# Editing a minibinder against a thaumatin-like protein

The target was a thaumatin-like protein from Panagrolaimidae.

Target sequence: MKLNMTSFVFLLGILSLSYGTRNIRITNNCRFKVWPGWQGTSGTPNGGGATLNPGQYVDVGVPDNWTGGRVWARTGCDGNFNCETGGCGNSEHCNGRWGEVGVTLAEFGLGQWNGLDFYDVSLVDGFNVQVQIKAYNGEGDCRTIGGCHADIISQCPNELRRNRNGHTVECLSACTAFGKEEYCCTGSHNSAQSCPPTNYSRFFKDRCPTDYSYAFDDATSTFTCKHANYEVIFC

Starting binder sequence: MTDREIIQKGLDEIDNASSPEDRKKLVMKHAKEVLRILFRNKRIAYNEGGDSEEAREIHRMMKEFRDAESLDEVVERMKKVRDKL

Computed backbone of the complex, before any changes:
């Protein structure tokens, strides 16, 4: 039996799927273009960036144990990838660089003990676009999470607004805006008891009930699934 | 409660389990909580200092936790996390 290029391509396809055993679909459901960025401490598949018109998506294969994973939307990028939010340098691909602070994060720690995946949507840095995470083909709780039932940008307290070119592009967390230990949950405020919610974190939590609103918001904000694929949905 | 106190309370419940099946359930429950604590602490460390030694140490603890192969090893990892926090 002759082995040909079709057989070789098929074997390479199988090896590629084994290498990236989970899929994260990143979907732009906004009415405007976004430039997703992603990065993990255990790797940055596909260079860590893409350009998505409204309705488009990209499928990203990640290791089964992808941890420290973050997915975010860059917005308002020009032809040189200078972005109003979430920029990671002057490149479509973030190439292992993190985004600028102040954006909504989808966060992943996949394949932990007992096959548990941990995932969340976090506003601990701030908000630029709403983000949902949908788990599929998994076992366990596997909830769809994230999203807000109010317009965060238009309702943002004035002191938390980050403006670019005459309009508000982010609603920063109090931690990002003020840099105080009581908002960042650092120093003498480094426990659930010493770092309670504030009126600022409640602004976010009331509007986005499954998102992290501050660092110790674990009880309502961290979710689990086993052996799942995921979709990260902007807007 | 502090993270250390939360973990210690879980370890005490495991020690007081009434049967091997109850012990397994409690280990599964509290191991999940310890991992949630580590996940949060890694995020805080990374946000404060990037790819710092603190963030890398927490990553190593999570990896050691993931690699545990028995309930007794999981409990030992929980104790190690408690002592580091």
């Amino acid at each position: 039996m002759k082995l040909n290029m079709t057989s070789f391509v098929f074997l390479l396809g199988i090896l590629s799927l084994s290498y990236g055993t989970r899929n994260i679909r990143i979907t732009n459901n906004c009415r405007f273009k976004v430039w997703p960025g992603w990065q993990g401490t255990s790797g940055t598949p596909n260079g860590g960036g893409a350009t998505l018109n409204p309705g488009q998506y990209v499928d990203v294969g990640v290791p089964d144990n992808w941890t420290g994973g973050r997915v975010w939307a860059r917005t308002g990028c020009d032809g040189n990838f200078n972005c109003e939010t979430g920029g990671c340098g002057n490149s479509e691909h973030c190439n292992g660089r993190w985004g600028e602070v102040g954006v909504t994060l989808a966060e992943f720690g996949l394949g932990q003990w007992n096959g548990l995946d941990f995932y969340d949507v976090s506003l601990v840095d701030g908000f630029n676009v709403q983000v949902q995470i949908k788990a599929y083909n998994g076992e366990g709780d596997c909830r769809t999470i994230g999203g807000c039932h109010a317009d965060i940008i238009s309702q943002c307290p004035n002191e938390l607004r980050r403006n670019r070119n005459g309009h508000t592009v982010e609603c920063l967390s109090a931690c990002t805006a003020f840099g105080k230990e009581e908002y960042c949950c650092t120093g003498s405020h480094n426990s659930a008891q010493s770092c309670p919610p504030t009126n600022y974190s409640r602004f976010f939590k009331d509007r986005c009930p499954t998102d992290y609103s501050y660092a110790f918001d674990d009880a309502t904000s961290t979710f689990t699934c086993k052996h799942a694929n995921y979709e990260v949905i902007f807007c | 409660m502090t993270d250390r106190e939360i973990i210690q309370k879980g370890l005490d419940e495991i020690d007081n389990a009434s049967s091997p099946e109850d012990r397994k359930k409690l280990v599964m429950k509290h191991a999940k909580e310890v991992l949630r604590i580590l996940f949060r602490n890694k995020r805080i460390a990374y946000n404060e200092g990037g790819d710092s030694e603190e963030a890398r140490e927490i990553h190593r603890m999570m990896k050691e936790f993931r690699d545990a192969e028995s309930l007794d090893e999981v409990v030992e990892r929980m104790k190690k996390v408690r002592d580091k926090l």

All structures and binding effects were computed with a model rather than measured.

## R36F/R66K

Carrying R36F/R66K, the modelled complex appeared less stable than that of the starting design, which remained the parent, the best design so far. The binder's R36, on helix 2, had rested against target D218 and T222, and its R66, on helix 3, against target Q112. The candidate could not be placed on the target with confidence, so neither the aromatic ring nor the lysine could be singled out as the cause.

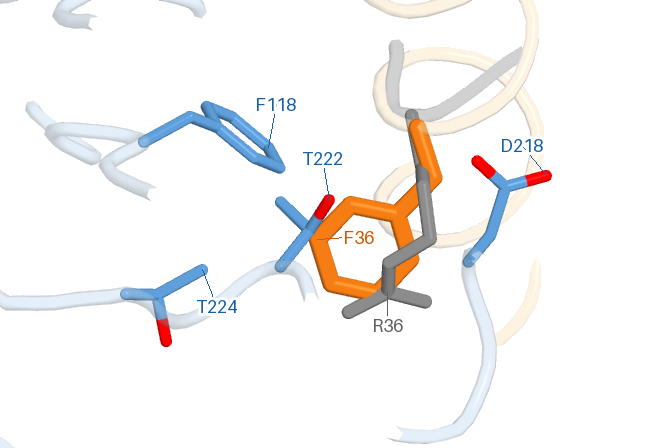
R36F beside target F118, D218, T222 and T224, with the old side chain gray, the new one orange and target residues blue. Each close-up shows one of several predicted models, with close polar atoms joined by dashes; the discussion ignores those that don't recur across predictions.

## M62T

For the M62T candidate, the predicted result was a loss of binding relative to the parent, which was kept. M62, on binder helix 3, had only grazed target Q112, and the threonine version had no reliable bound structure. Threonine is shorter, more polar and less suited to helices than methionine, so local packing may have suffered, but the contacts did not explain the loss.

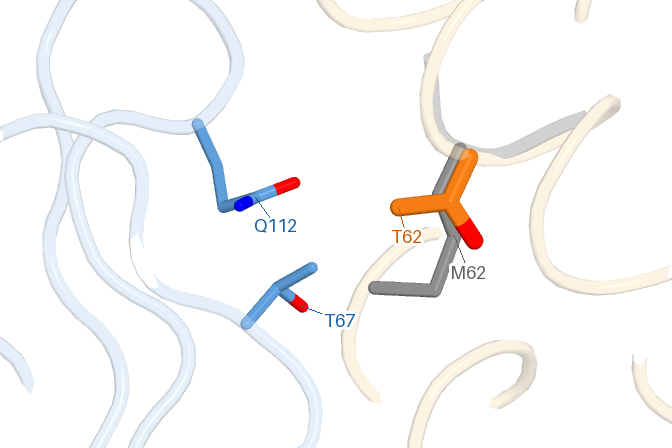
M62T with target T67 and Q112.

## A31Y/R36H

Once A31Y/R36H was introduced, the predicted interaction weakened greatly, and both edits were dropped. The binder's small A31 had sat against target W113, where a tyrosine might not have had room. Histidine meanwhile replaced the arginine lying along target D218 and T222. No trustworthy arrangement of the complex emerged, and either edit could have been responsible.

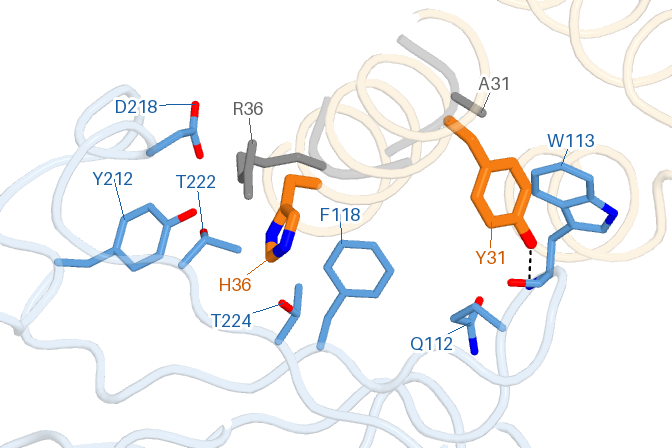
A31Y/R36H among target residues including W113, F118, D218 and T222.

## K32H/H59A

With K32H/H59A, computed binding worsened, and the parent stayed. K32, on binder helix 2, had stretched across target L116, F118 and T224 and hydrogen bonded to T224, whereas H59, on helix 3, had only brushed target T41 and T67. Histidine lacks lysine's long, flexible stem and perhaps could not cover the same surface. That reading was tentative, since the edits came together and the candidate's position was uncertain.

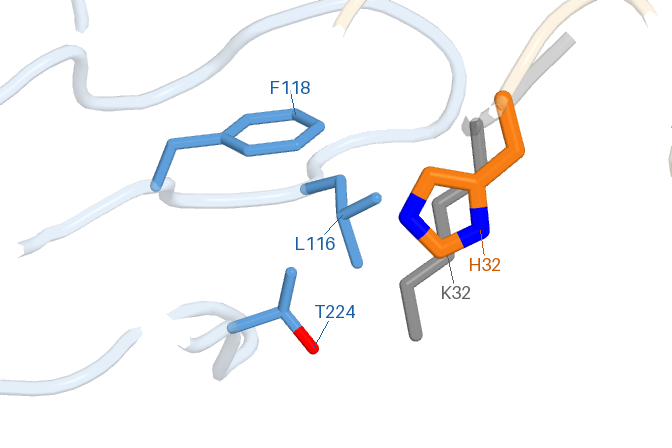
K32H with target L116, F118 and T224.

## R36I

Binding after R36I was predicted to be much stronger, and this candidate became the parent. Isoleucine kept the arginine's contacts with target D218 and T222 and added the ring of target F118. Nearby, binder F39 traded target F108 for G109 and Q112, binder K42 settled against target T41, and binder L35 left target W113.

A compact, branched hydrocarbon probably suited the surface of F118 better than a long charged chain, despite the neighbouring aspartate. The earlier phenylalanine and histidine may have had the wrong shape, although each had been accompanied by another edit.

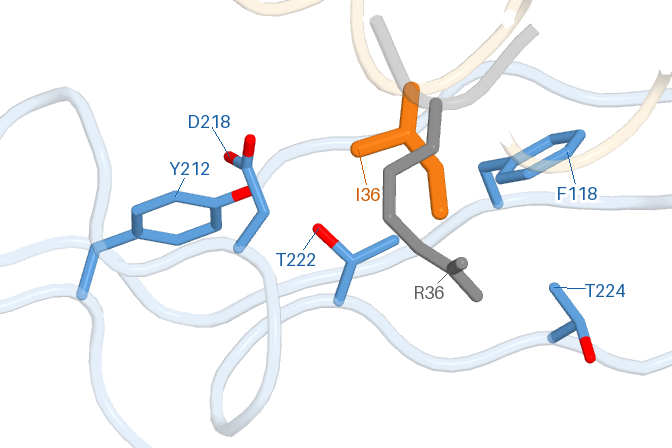
R36I with target F118, Y212, D218, T222 and T224.

## D3E/H59E

Under D3E/H59E, predicted affinity moved sharply downward, and the R36I parent was retained. On binder helix 1, position 3 only skimmed target F216 with either acid. Binder E59 formed a hydrogen bond to target T67, which the histidine had hardly reached. These contacts did not account for the drop. One possibility is that drawing a carboxylate out of water cost more than the new bond returned, but H59E was not tested alone.

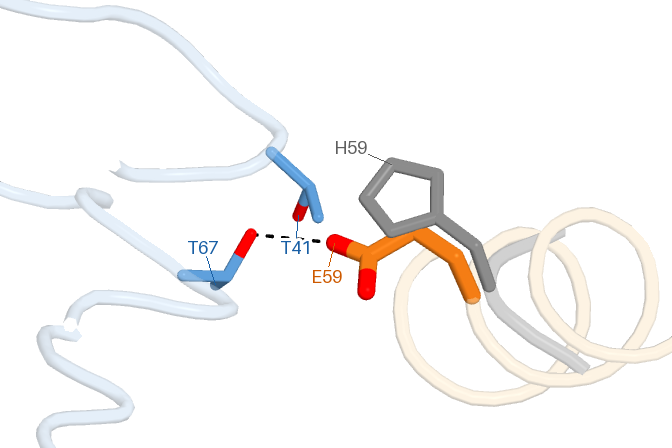
H59E with target T41 and T67.

## M28E

Carrying M28E, the modelled complex appeared more stable than the parent's, and the edit was carried forward. M28, on binder helix 2, had lain against target W113 and N114, while glutamate kept only W113. Binder Y46 picked up target T41, and binder K32 lost its packing against target T224. The contacts offered no clear reason for the gain, though glutamate can lay its carbon stem on a ring while leaving its charge in water.

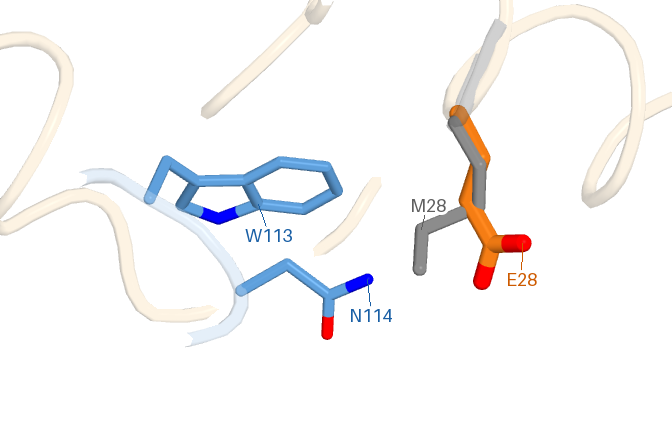
M28E with target W113 and N114.

## R40K

The R40K candidate showed a large loss of predicted binding and was set aside. In the parent, R40 on helix 2 leaned on target F216 and formed a salt bridge with target D218. Lysine preserved the charge, yet gave no dependable bound arrangement. This suggested that the site needed more than charge, perhaps arginine's reach and its flat guanidinium group, which can engage both oxygens of a carboxylate.

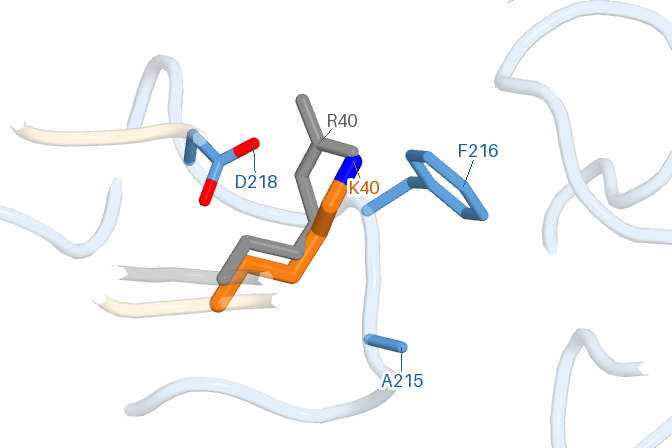
R40K with target A215, F216 and D218.

## E48K

Once E48K was introduced, the predicted interaction persisted essentially unaltered, so the parent stood. E48, at the end of binder helix 2, had rested on target T186, which the lysine scarcely reached. Binder K32 regained target T224, while binder Y46 lost target T41. Tolerance of a full charge reversal implied that position 48 contributed little.

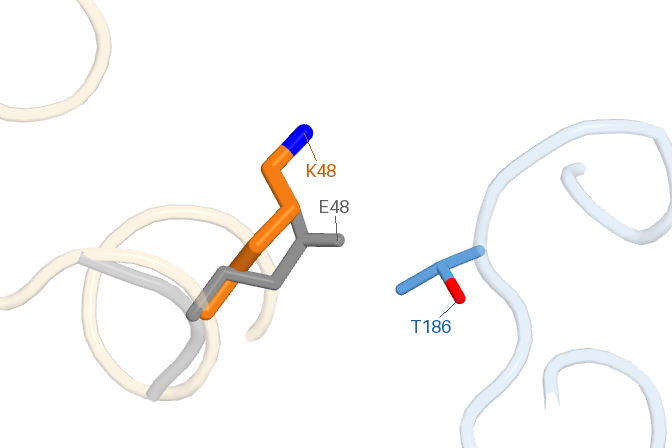
E48K with target T186.

## Y46W/H59L

With Y46W/H59L, computed binding held, and neither edit was adopted. Binder Y46 had contacted target T41 and W98. Tryptophan kept only W98, while the new leucine at binder position 59 took up packing against T41. Binder R40 gained target A215, but binder K42 lost its hydrogen bond to T41. These exchanges may have cancelled out, or each may have mattered little.

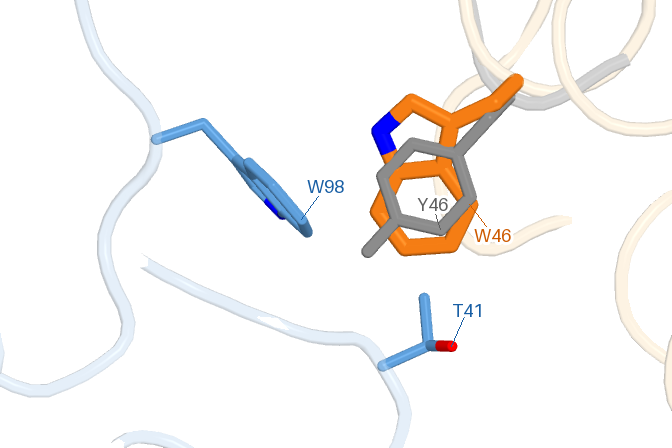
Y46W with target T41 and W98.

## R40F

Binding after R40F was predicted to be much weaker, leaving the parent in place. The candidate's placement was too uncertain to show new contacts. Phenylalanine might in principle pack beside target F216, as the arginine had, but it cannot form a salt bridge with target D218. Together with R40K, this suggested that neither a flat face nor a positive charge sufficed alone, and arginine supplies both.

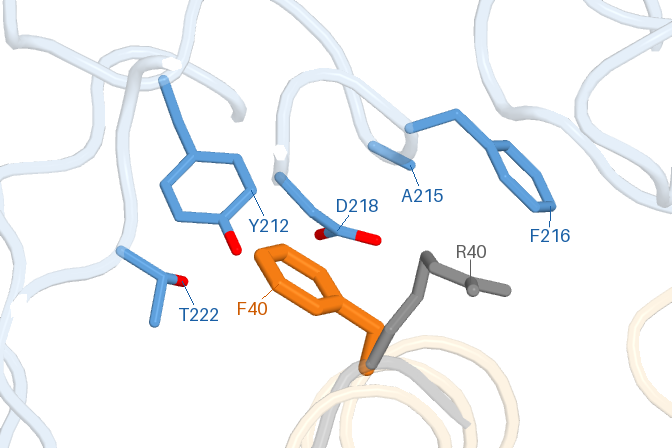
R40F, laid onto the earlier design's pose, with target residues including A215, F216 and D218.

## N47H/M62I

Under N47H/M62I, predicted affinity moved upward, and the pair entered the parent. On binder helix 2, N47 had lightly touched target R70 and D125, and histidine made similarly faint contact with target D125, C175 and C184. On helix 3, isoleucine grazed target T67 and Q112 just as methionine had. Binder R66 gained target N65, and binder F39 lost target G109.

Such marginal contacts did not reveal which edit helped. Isoleucine branches like threonine, however, so the earlier M62T loss more plausibly reflected polarity or small size than branching.

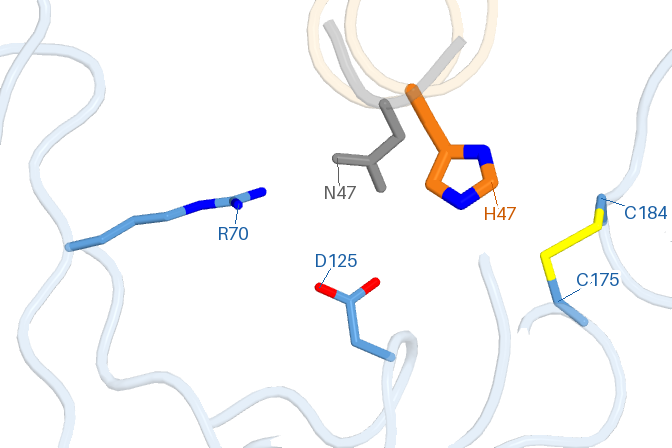
N47H with target R70, D125, C175 and C184.

## Y46R/F65L

Carrying Y46R/F65L, the modelled complex appeared about as stable as the parent's, and the edits were not kept. Arginine at binder position 46 still lay on target W98, but lost the tyrosine's hydrogen bond to it and approached the like charge of target R70. Binder L65 hardly reached target W113, against which phenylalanine had packed. New contacts from binder V27, E28 and R40 to target W113, N114 and A215, respectively, may have compensated.

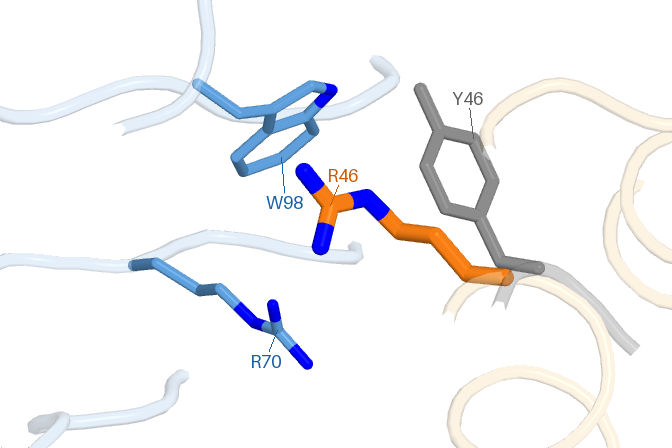
Y46R with target R70 and W98.

## R43Y/R66W

For R43Y/R66W, the result was a large predicted loss of binding, and the parent was unchanged. R43, on binder helix 2, had formed a salt bridge with target E107. Tyrosine instead packed against target R70 and V124 and hydrogen bonded to target D125. Binder W66 kept the arginine's contacts with target N65 and Q112 and bonded to the backbone of target G111, while binder F65 left target W113. The missing salt bridge may have outweighed the new bonds, though R66W could also have contributed.

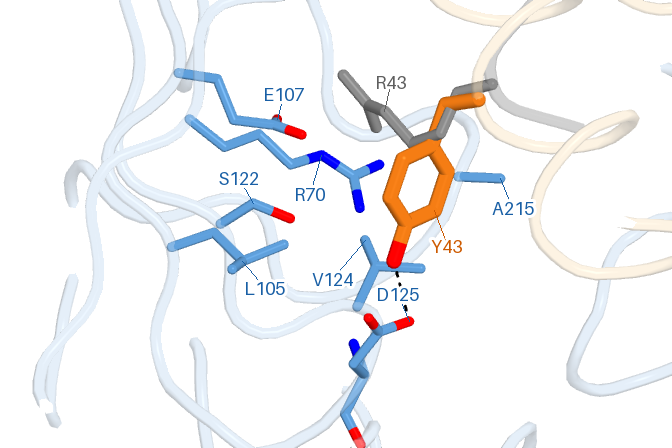
R43Y among target residues including R70, E107, V124 and D125.

## R43V

Once R43V was introduced, the predicted interaction weakened, and the parent kept its arginine. Valine made no lasting contact with the target, so the salt bridge to target E107 vanished, although binder R40 gained target A215. This single edit supported the inference that position 43 needed a long, positively charged side chain to reach an acidic part of the target.

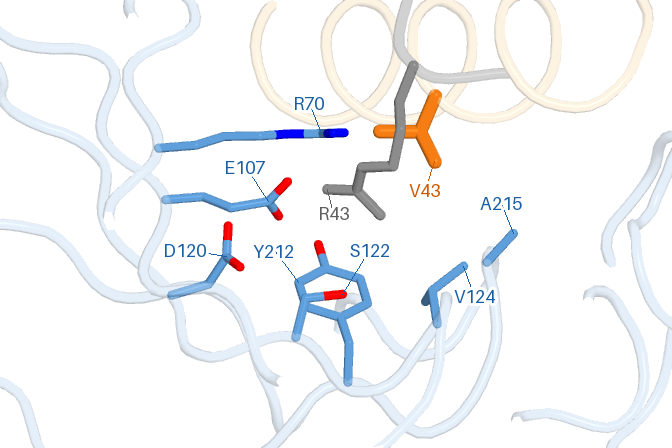
R43V among target residues including E107, D120, V124 and Y212.

## M1S

With M1S, computed binding held steady, and the edit was not taken up. The binder's first residue had made a backbone hydrogen bond to target Q193, whereas serine only flitted past target S191, A192 and Q193. Binder K42 gained packing against target T41. Chain ends are often mobile, which could explain why losing this bond had little effect.

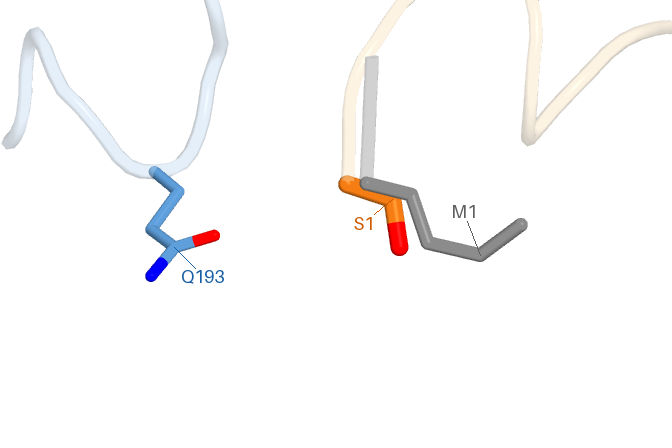
M1S with target Q193.

## M1W/F39I

Binding after M1W/F39I was predicted to be weaker, so the parent remained. Like serine, tryptophan at binder position 1 lost the bond to target Q193. On binder helix 2, F39 had spanned target Q112 and F118, but isoleucine reached only F118. Binder R40, K42 and R43 gained some packing, while R66 lost target N65. Since position 1 had tolerated a change, the missing ring was the likelier cause, though F39I was not isolated.

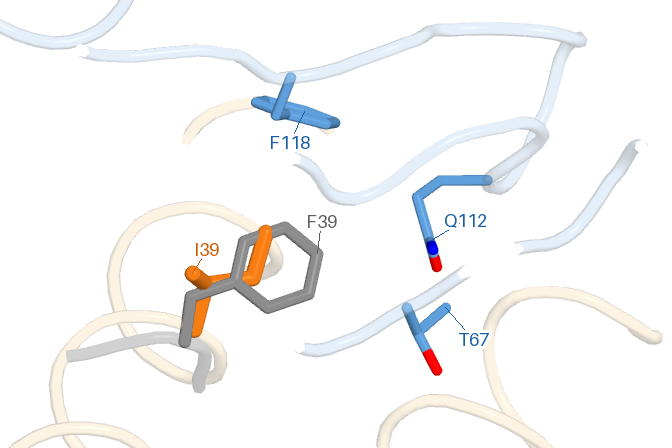
F39I with target T67, Q112 and F118.

## K42L/F65V

Under K42L/F65V, predicted affinity moved upward, and both edits were kept. Binder K42 had hydrogen bonded to target T41, whereas leucine merely brushed target G68. Valine at binder position 65 largely gave up the phenylalanine's contact with target W113. Elsewhere, binder E28, F39 and R40 gained target N114, G109 and A215, respectively. Both edited positions touched the target less, so the benefit may have come from helix 2 seating better, and it could not be assigned to either edit.

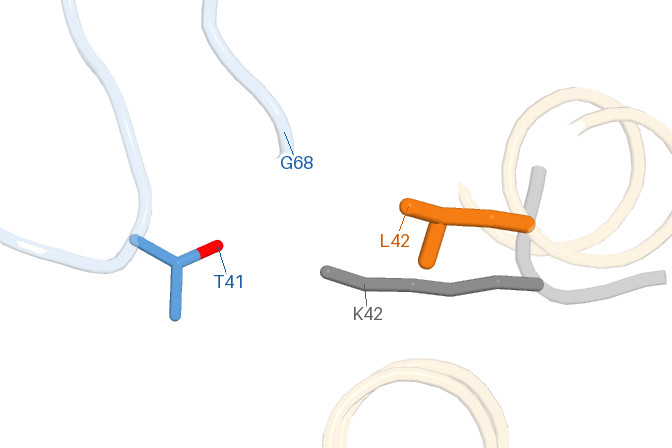
K42L with target T41 and G68.

## M28E/R36I/K42L/N47H/M62I/F65V

The best design overall carried these six edits. Its interface was modelled with confidence, and its predicted binding was far better than that of the starting design.

Final binder sequence: MTDREIIQKGLDEIDNASSPEDRKKLVEKHAKEVLIILFRNLRIAYHEGGDSEEAREIHRMIKEVRDAESLDEVVERMKKVRDKL

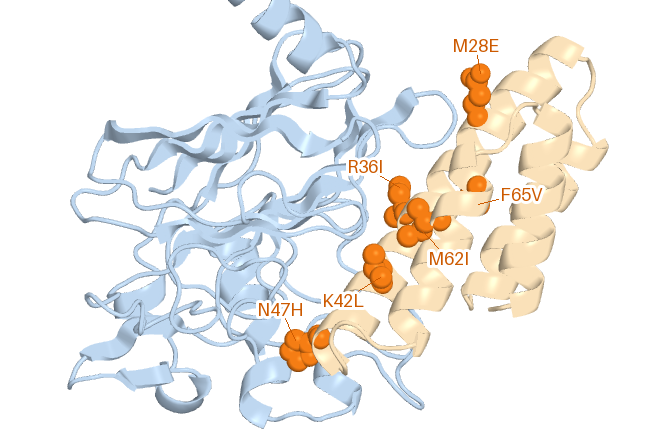
The whole final complex, with the target pale blue, the binder pale orange and side chains that differ from the start as orange spheres.

## What this target wants from a binder

The predictions favored an interface carried by binder helix 2, with hydrophobic packing beside two charged anchors. Binder K32, L35, I36 and F39 gathered around target F118. The clearest preference there was for a compact aliphatic residue at 36, with weaker evidence for a long chain at 32 and an aromatic ring at 39. The anchors were binder R40, paired with target D218, and binder R43, paired with target E107 and D120.

Around target W113, the predictions favored glutamate over methionine at binder position 28, and possibly a small residue at 31. Binder H47 with I62, and L42 with V65, were supported only as pairs, while positions 1, 46 and 48 seemed tolerant.

The predictions argued against replacing either anchoring arginine, even with lysine at 40, and against threonine at 62. Less certainly, they disfavored rings at binder positions 31 and 36 and an acid at 59, even one that gained a hydrogen bond.